# Designing a minibinder for a cyanobacterial response regulator receiver

The target is a response regulator receiver protein from Cyanophyceae.

Target sequence: MASLPRLVLVVEDVMAEQKLMLALLQRSGYKAVGHGSAEAAWDWLGSYELPALVVADIGLPGESGLDLCRRIRAHPDWHDLPVVMCSCRDREADRFWAQKQGATDYLTKPYTPQQLLKVVQKYVT

Starting minibinder: QKSFSSNFSEDEEELIEAALEYALRMIKRVLDGAPGLSAKEKKRFYKRAEKRLKKLSSEVRSSTEEDALSEYLENIAEFTARYRKKIRKAAAAQ

Backbone model:
Amino acid sequence: MASLPRLVLVVEDVMAEQKLMLALLQRSGYKAVGHGSAEAAWDWLGSYELPALVVADIGLPGESGLDLCRRIRAHPDWHDLPVVMCSCRDREADRFWAQKQGATDYLTKPYTPQQLLKVVQKYVT
Amino acid sequence: QKSFSSNFSEDEEELIEAALEYALRMIKRVLDGAPGLSAKEKKRFYKRAEKRLKKLSSEVRSSTEEDALSEYLENIAEFTARYRKKIRKAAAAQ
């Protein structure tokens, strides 16, 4: 029995970290695409296929992952797109600030495969 | 020794290496944020973690167990989490 593809957009500038997340998602049956910057991810979001979820690192070079989240929330057609922020910052204030910027959820680094998939499963069916 | 030690595809080999690189980066980040440790102590912590993590990576590549990759990914993440706590405890004791 075939399922419809479930697409996750991963935004992470460190190649090893991007590859790890993409591979974990793909082995669990999700379709996944990665970009190394908020700018590239934004350009990609204007493509033919909208992802079911965005997982973005906060500490991106140039435009931050929080900046990307705010732009998504301001978009008339994408404002409800789930966005999970991923960061080494693990204080409650960091999670609260991300929530105030419109983030749907927060994944703290380092994460285990189980922790990643648990968060993703909340927003992708 | 030639490629006989690996039972994994190119994609799986890349995942094994990506997980190792990720773990080492996470160790470096906690060491960079540990002002209670000297530069020499930070180097010692890093080399010990590197040795252990590379051993895990080598062991998975030579394994014939069907769950080897999944267990490696969990084990490397678990080691990294525990070792980061060890570093923070050592830094706080200074």
């Amino acid at each position: 029995m075939a399922s419809l593809p479930r697409l996750v957009l991963v935004v992470e500038d460190v190649m090893a970290e991007q590859k790890l997340m993409l591979a974990l998602l793909q082995r669990s049956g999700y379709k996944a695409v990665g970009h190394g910057s908020a700018e590239a991810a934004w350009d990609w979001l204007g493509s033919y296929e909208l992802p079911a979820l965005v997982v973005a690192d906060i500490g991106l070079p140039g435009e931050s992952g929080l900046d990307l989240c705010r732009r998504i929330r301001a978009h008339p057609d994408w404002h409800d797109l789930p966005v999970v922020m991923c960061s080494c910052r693990d204080r409650e204030a960091d999670r609260f600030w991300a929530q105030k910027q419109g983030a749907t959820d927060y994944l703290t680094k380092p994460y285990t495969p189980q922790q990643l998939l648990k968060v993703v499963q909340k927003y992708v069916t | 020794q030639k490629s006989f030690s690996s039972n994994f595809s190119e994609d799986e080999e890349e995942l094994i290496e990506a997980a190792l690189e990720y773990a080492l980066r996470m160790i470096k980040r906690v060491l960079d944020g540990a002002p209670g440790l000297s530069a020499k102590e930070k180097k010692r912590f890093y080399k010990r973690a590197e040795k252990r993590l590379k051993k895990l990576s080598s062991e998975v590549r030579s394994s014939t167990e069907e769950d080897a990759l999944s267990e490696y990914l969990e084990n490397i993440a678990e080691f990294t989490a525990r070792y980061r706590k060890k570093i923070r405890k050592a830094a706080a004791a200074q």

All structures and binding effects here are computed rather than measured, and may be mistaken.

## Around the target's C88, E17 and L20

The first step, R29Y+T80A, gives a better predicted binder, and both substitutions are kept. On binder helix 1, R29 forms a salt bridge with the target's E17 but sits near its like-charged K109. Tyrosine gives up both interactions while still touching the target's C88. On helix 3, A80 meets the target's P110, where threonine had no steady contact, and binder R84 gains bonds to the target's D90 and K109 backbone. Less repulsion and a closer fit may both contribute.

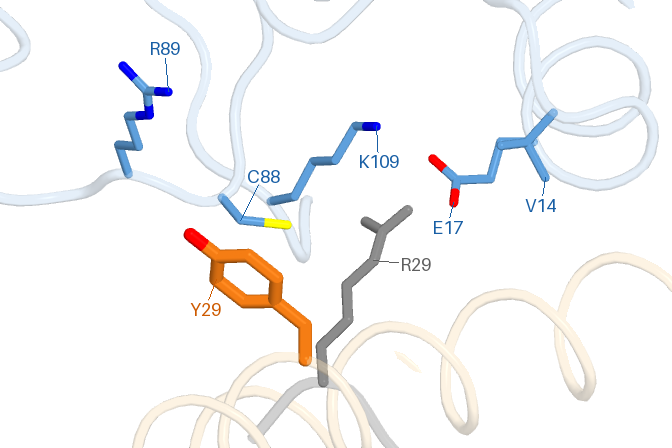
R29Y near the target's E17, C88 and K109, with the old side chain gray, the new one orange and target residues blue. The close-ups each come from a single predicted structure, whose polar contacts are dashed; the text goes by what most predictions agree on, which may be fewer bonds.

Next, A19S ranks about level with the best design so far and is not kept. Alanine and serine on helix 1 both only graze the target's L20, which probably leaves the added hydroxyl little to do.

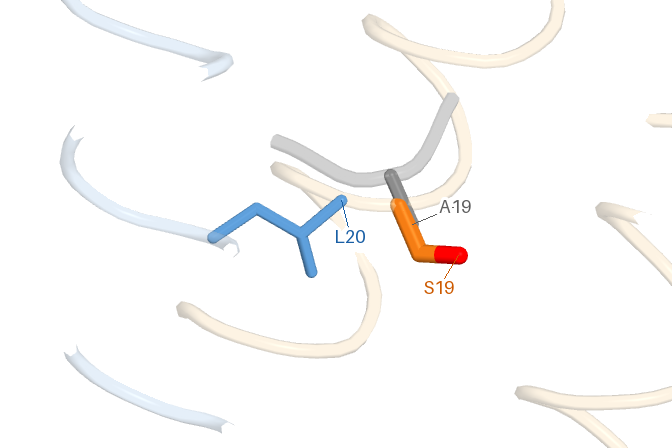
A19S beside the target's L20.

Y22K+R88K ranks far worse and is discarded. Binder Y22 lies against the target's E17, L20 and K109–Y111, hydrogen bonding to the Y111 backbone, while binder R88 pairs with the target's D90. The variant cannot be placed reliably, so its contacts are unknown. Replacing a central ring with a flexible, charged chain is the likelier cause, though the substitutions are not separated.

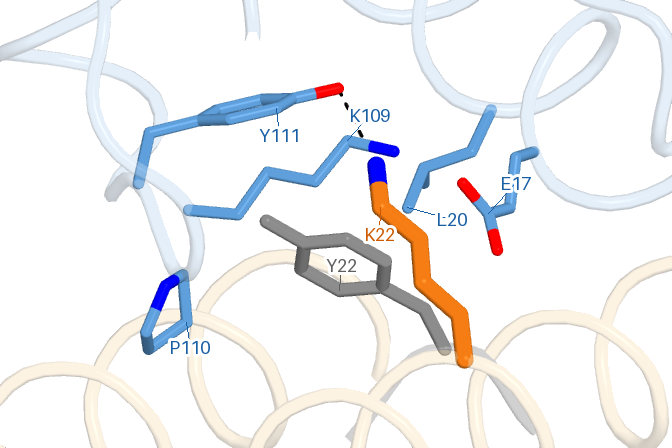
Y22K with the target's E17, L20 and K109–Y111.

R25F is predicted to impair binding, so arginine stays. On helix 1, R25 rests against the target's V14 and forms a salt bridge with its E17. Phenylalanine merely brushes E17, suggesting that this acid needs a positive partner.

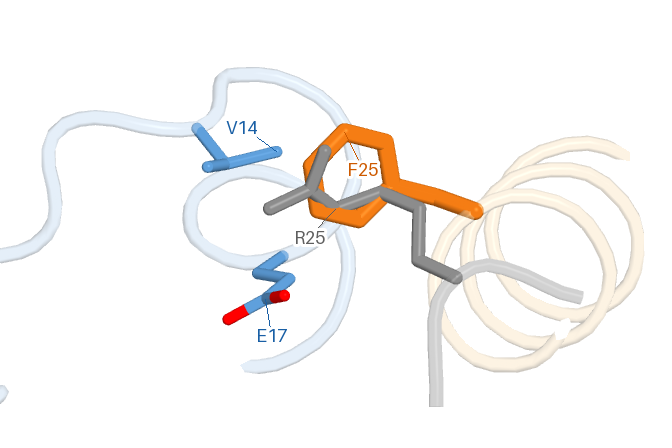
R25F near the target's V14 and E17.

## The target's R27 and the middle of binder helix 1

With S70D, the design ranks better, and the substitution is carried forward. Serine on helix 3 has no lasting contact with the target, whereas aspartate forms a salt bridge with the target's R27. That new charge pair plausibly explains the gain.

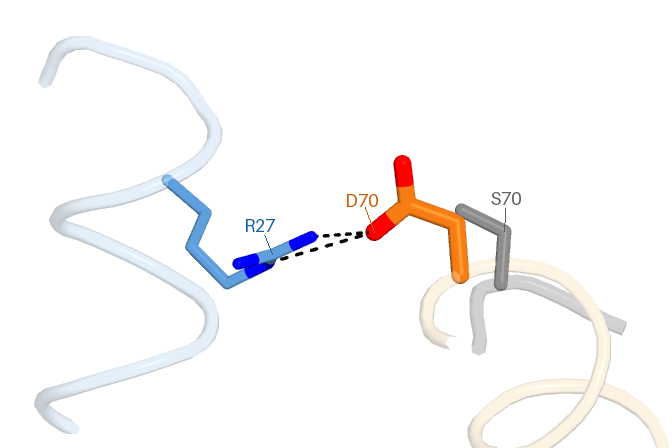
S70D and the target's R27.

A19Y+Y22W makes a poorer predicted binder and is dropped. Binder Y19 reaches the target's L20, L24 and P113, and W22 covers much the same patch as tyrosine, without the backbone hydrogen bond. However, binder L15 and A18 lose contacts with the target's A16–A23 stretch. The added bulk may push helix 1 out of position.

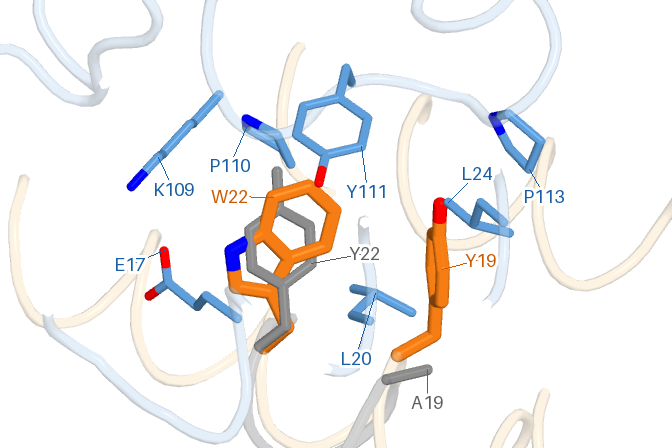
A19Y+Y22W with the target's E17, L20, L24, K109–Y111 and P113.

The next step, M26A, ranks worse and is not adopted. Methionine reaches from helix 1 to the target's C88, K109 and P110, while alanine holds no steady contact. In this design, shortening the side chain probably leaves a gap.

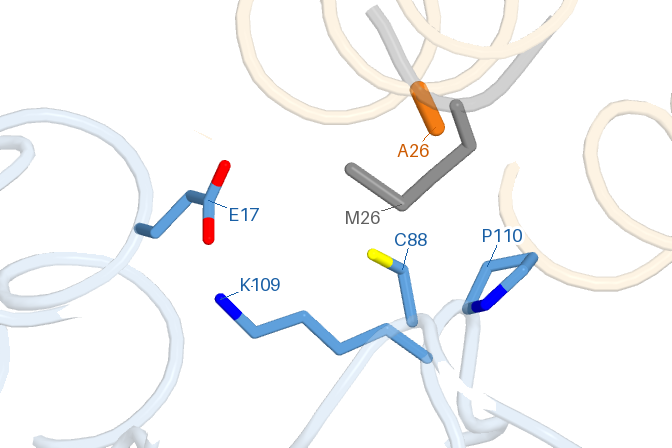
M26A near the target's C88, K109 and P110.

E21R+D70L is predicted to impair binding and is set aside. Binder E21 touches the target's A16, a contact arginine does not maintain. Binder L70 meets the target's A23 but cannot form the salt bridge to its R27, and binder Y22 loses hold of the target's Y111. Losing the bridge fits the S70D result, although either substitution could contribute.

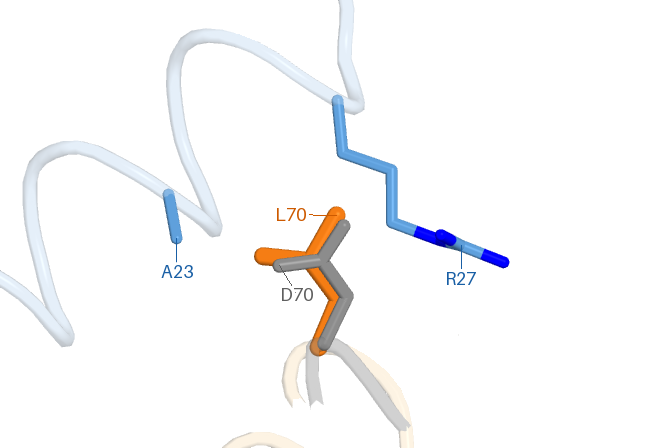
D70L near the target's A23 and R27, with the old binder laid onto the new pose.

Y22F yields a far better predicted binder and becomes the best design so far. Removing the hydroxyl forfeits the hydrogen bond to the target's Y111 backbone, yet the ring retains the target's E17, L20, P110 and Y111 and also touches its K109. Perhaps a ring of this size sits more comfortably without a polar tip to bury. The contacts alone do not explain so large a gain.

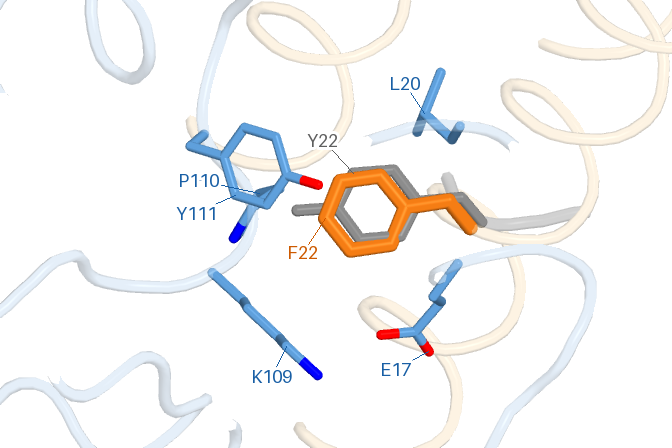
Y22F with the target's E17, L20 and K109–Y111.

## Along binder helix 3

L69F ranks far worse, and leucine is retained. Binder L69 only skims the target's R27, whereas phenylalanine lies against it. A rigid ring might crowd the arginine that binder D70 pairs with, but no lost contact accounts for the drop.

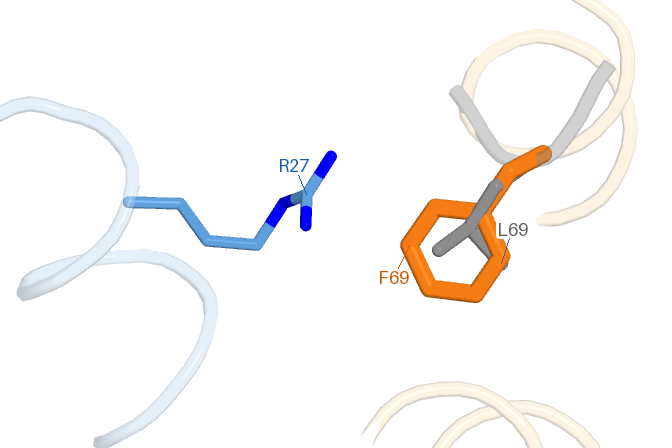
L69F beside the target's R27.

A77Y is predicted to impair binding greatly and is discarded. Alanine sits against the target's T112, and tyrosine extends to its L20, L24 and P113 as well. Meanwhile, binder E74 loses its contact with the target's P113 and its hydrogen bond to the Q114 backbone. The ring probably wedges helix 3 away: touching more residues need not mean fitting better.

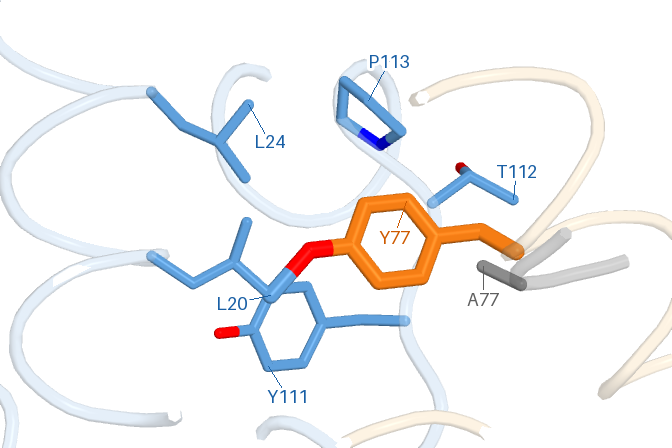
A77Y among the target's L20, L24 and Y111–P113.

A80V gives a much poorer predicted binder, so alanine stays. Both side chains touch the target's P110, but with valine present, binder F22 no longer does. The branched side chain seems to displace the central ring. Threonine is similarly branched, so its removal may have helped in the first step.

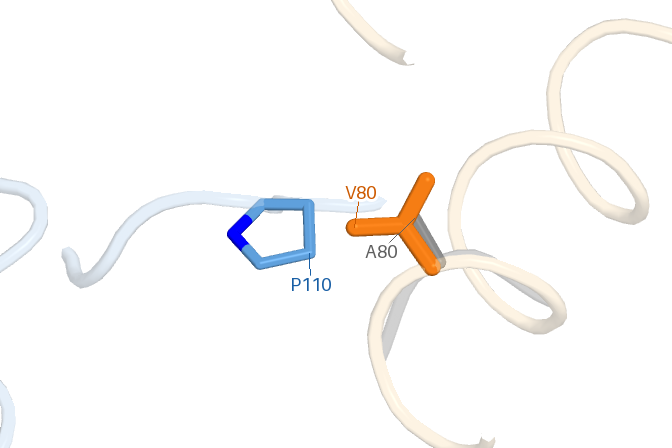
A80V against the target's P110.

A81Q+R84K is predicted to improve binding, and both are carried forward. Binder A81 scarcely reaches the target's P110. Glutamine lies against it and hydrogen bonds to both its backbone and the target's Q115. Binder K84 preserves the salt bridge to the target's D90 but loses arginine's bond to the K109 backbone. The new hydrogen bonds are a plausible source of the gain, though neither substitution is tested alone.

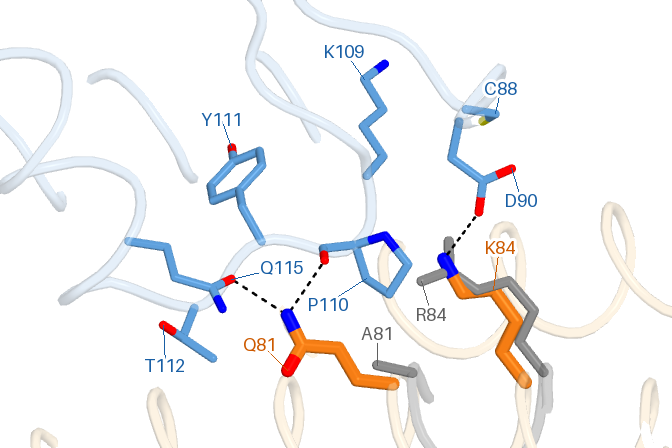
A81Q+R84K with the target's D90, K109–T112 and Q115.

## The target's D90, the binder's loops and the helix faces

R88E leaves the ranking essentially unchanged and is not kept. On helix 3, it replaces a salt bridge to the target's D90 with a nearby like charge. The contacts do not explain this tolerance, though binder K84 may be partner enough for the acid. The result also points toward Y22K as the damaging half of Y22K+R88K.

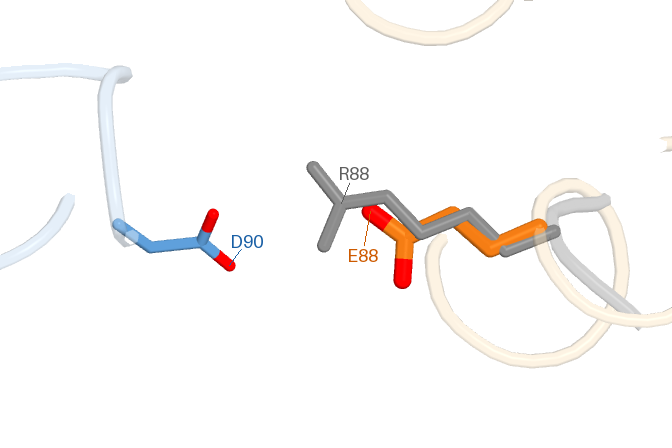
R88E near the target's D90.

P35S makes no clear difference to predicted binding, and proline remains. Neither residue in this binder loop is in steady contact with the target.

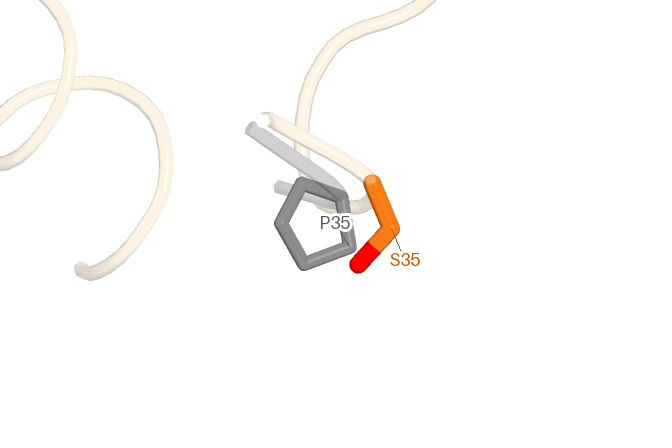
P35S, with no target residue close enough to be drawn.

Q1G+M26A ranks about the same as the best design so far and is not adopted. The binder's first residue makes no stable target contact either way. Binder A26 loses the target's C88 and K109 but this time retains its P110, while binder K84 gains a hydrogen bond to the K109 backbone. Since M26A alone ranked worse earlier, methionine's value may depend on its neighbours, although an effect of Q1G cannot be excluded.

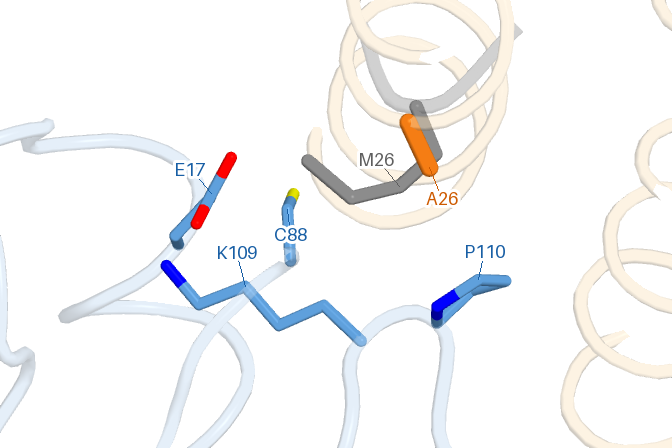
M26A near the target's C88, K109 and P110.

E21Y is neither a better nor a poorer predicted binder, so glutamate stays. Tyrosine on helix 1 keeps contact with the target's A16 and adds its V14, apparently to little benefit.

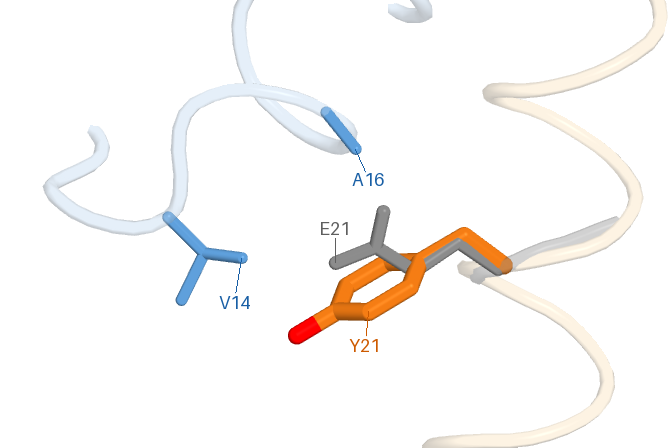
E21Y beside the target's V14 and A16.

With L69M, the ranking hardly moves, and leucine is retained. Methionine reaches the target's R27, as phenylalanine did, but without the penalty. Its flexibility may let it fit where a ring cannot.

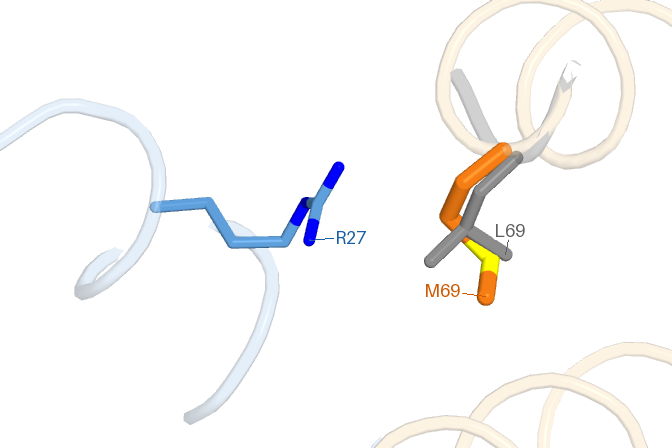
L69M beside the target's R27.

## What this target wants from a binder

The best design overall carries Y22F+R29Y+S70D+T80A+A81Q+R84K. It ranks far better than the start and has a confidently predicted interface.

Final sequence: QKSFSSNFSEDEEELIEAALEFALRMIKYVLDGAPGLSAKEKKRFYKRAEKRLKKLSSEVRSSTEEDALDEYLENIAEFAQRYKKKIRKAAAAQ

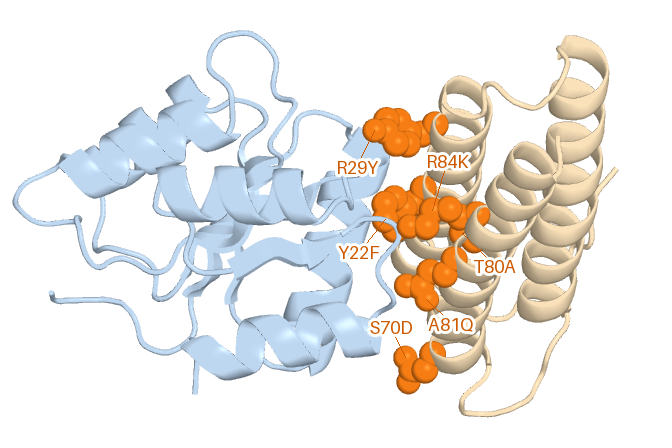
The final complex, with the target pale blue, the binder pale orange and side chains that differ from the start as orange spheres.

The predictions favor a nonpolar centre around the target's L20 and P110. Phenylalanine at binder position 22 is the preferred anchor, with M26 and Y29 extending toward the target's C88, although methionine appears dispensable in one setting. Binder positions 77 and 80 should stay as small as alanine.

Around this centre, the predictions favor matched polar partners: binder R25 for the target's E17, D70 for its R27, and a positive residue at 84 for its D90. Binder E74 bonds to the target's Q114 backbone, and Q81 to its P110 backbone and Q115. Binder positions 35 and 88 appear tolerant.

The predictions argue against bulk at binder positions 77 and 80, phenylalanine at 25 or 69, and tyrosine's hydroxyl at 22. With less certainty, because these come from paired substitutions, they also disfavor lysine or tryptophan at 22, a large ring at 19, and removing the acid at 70.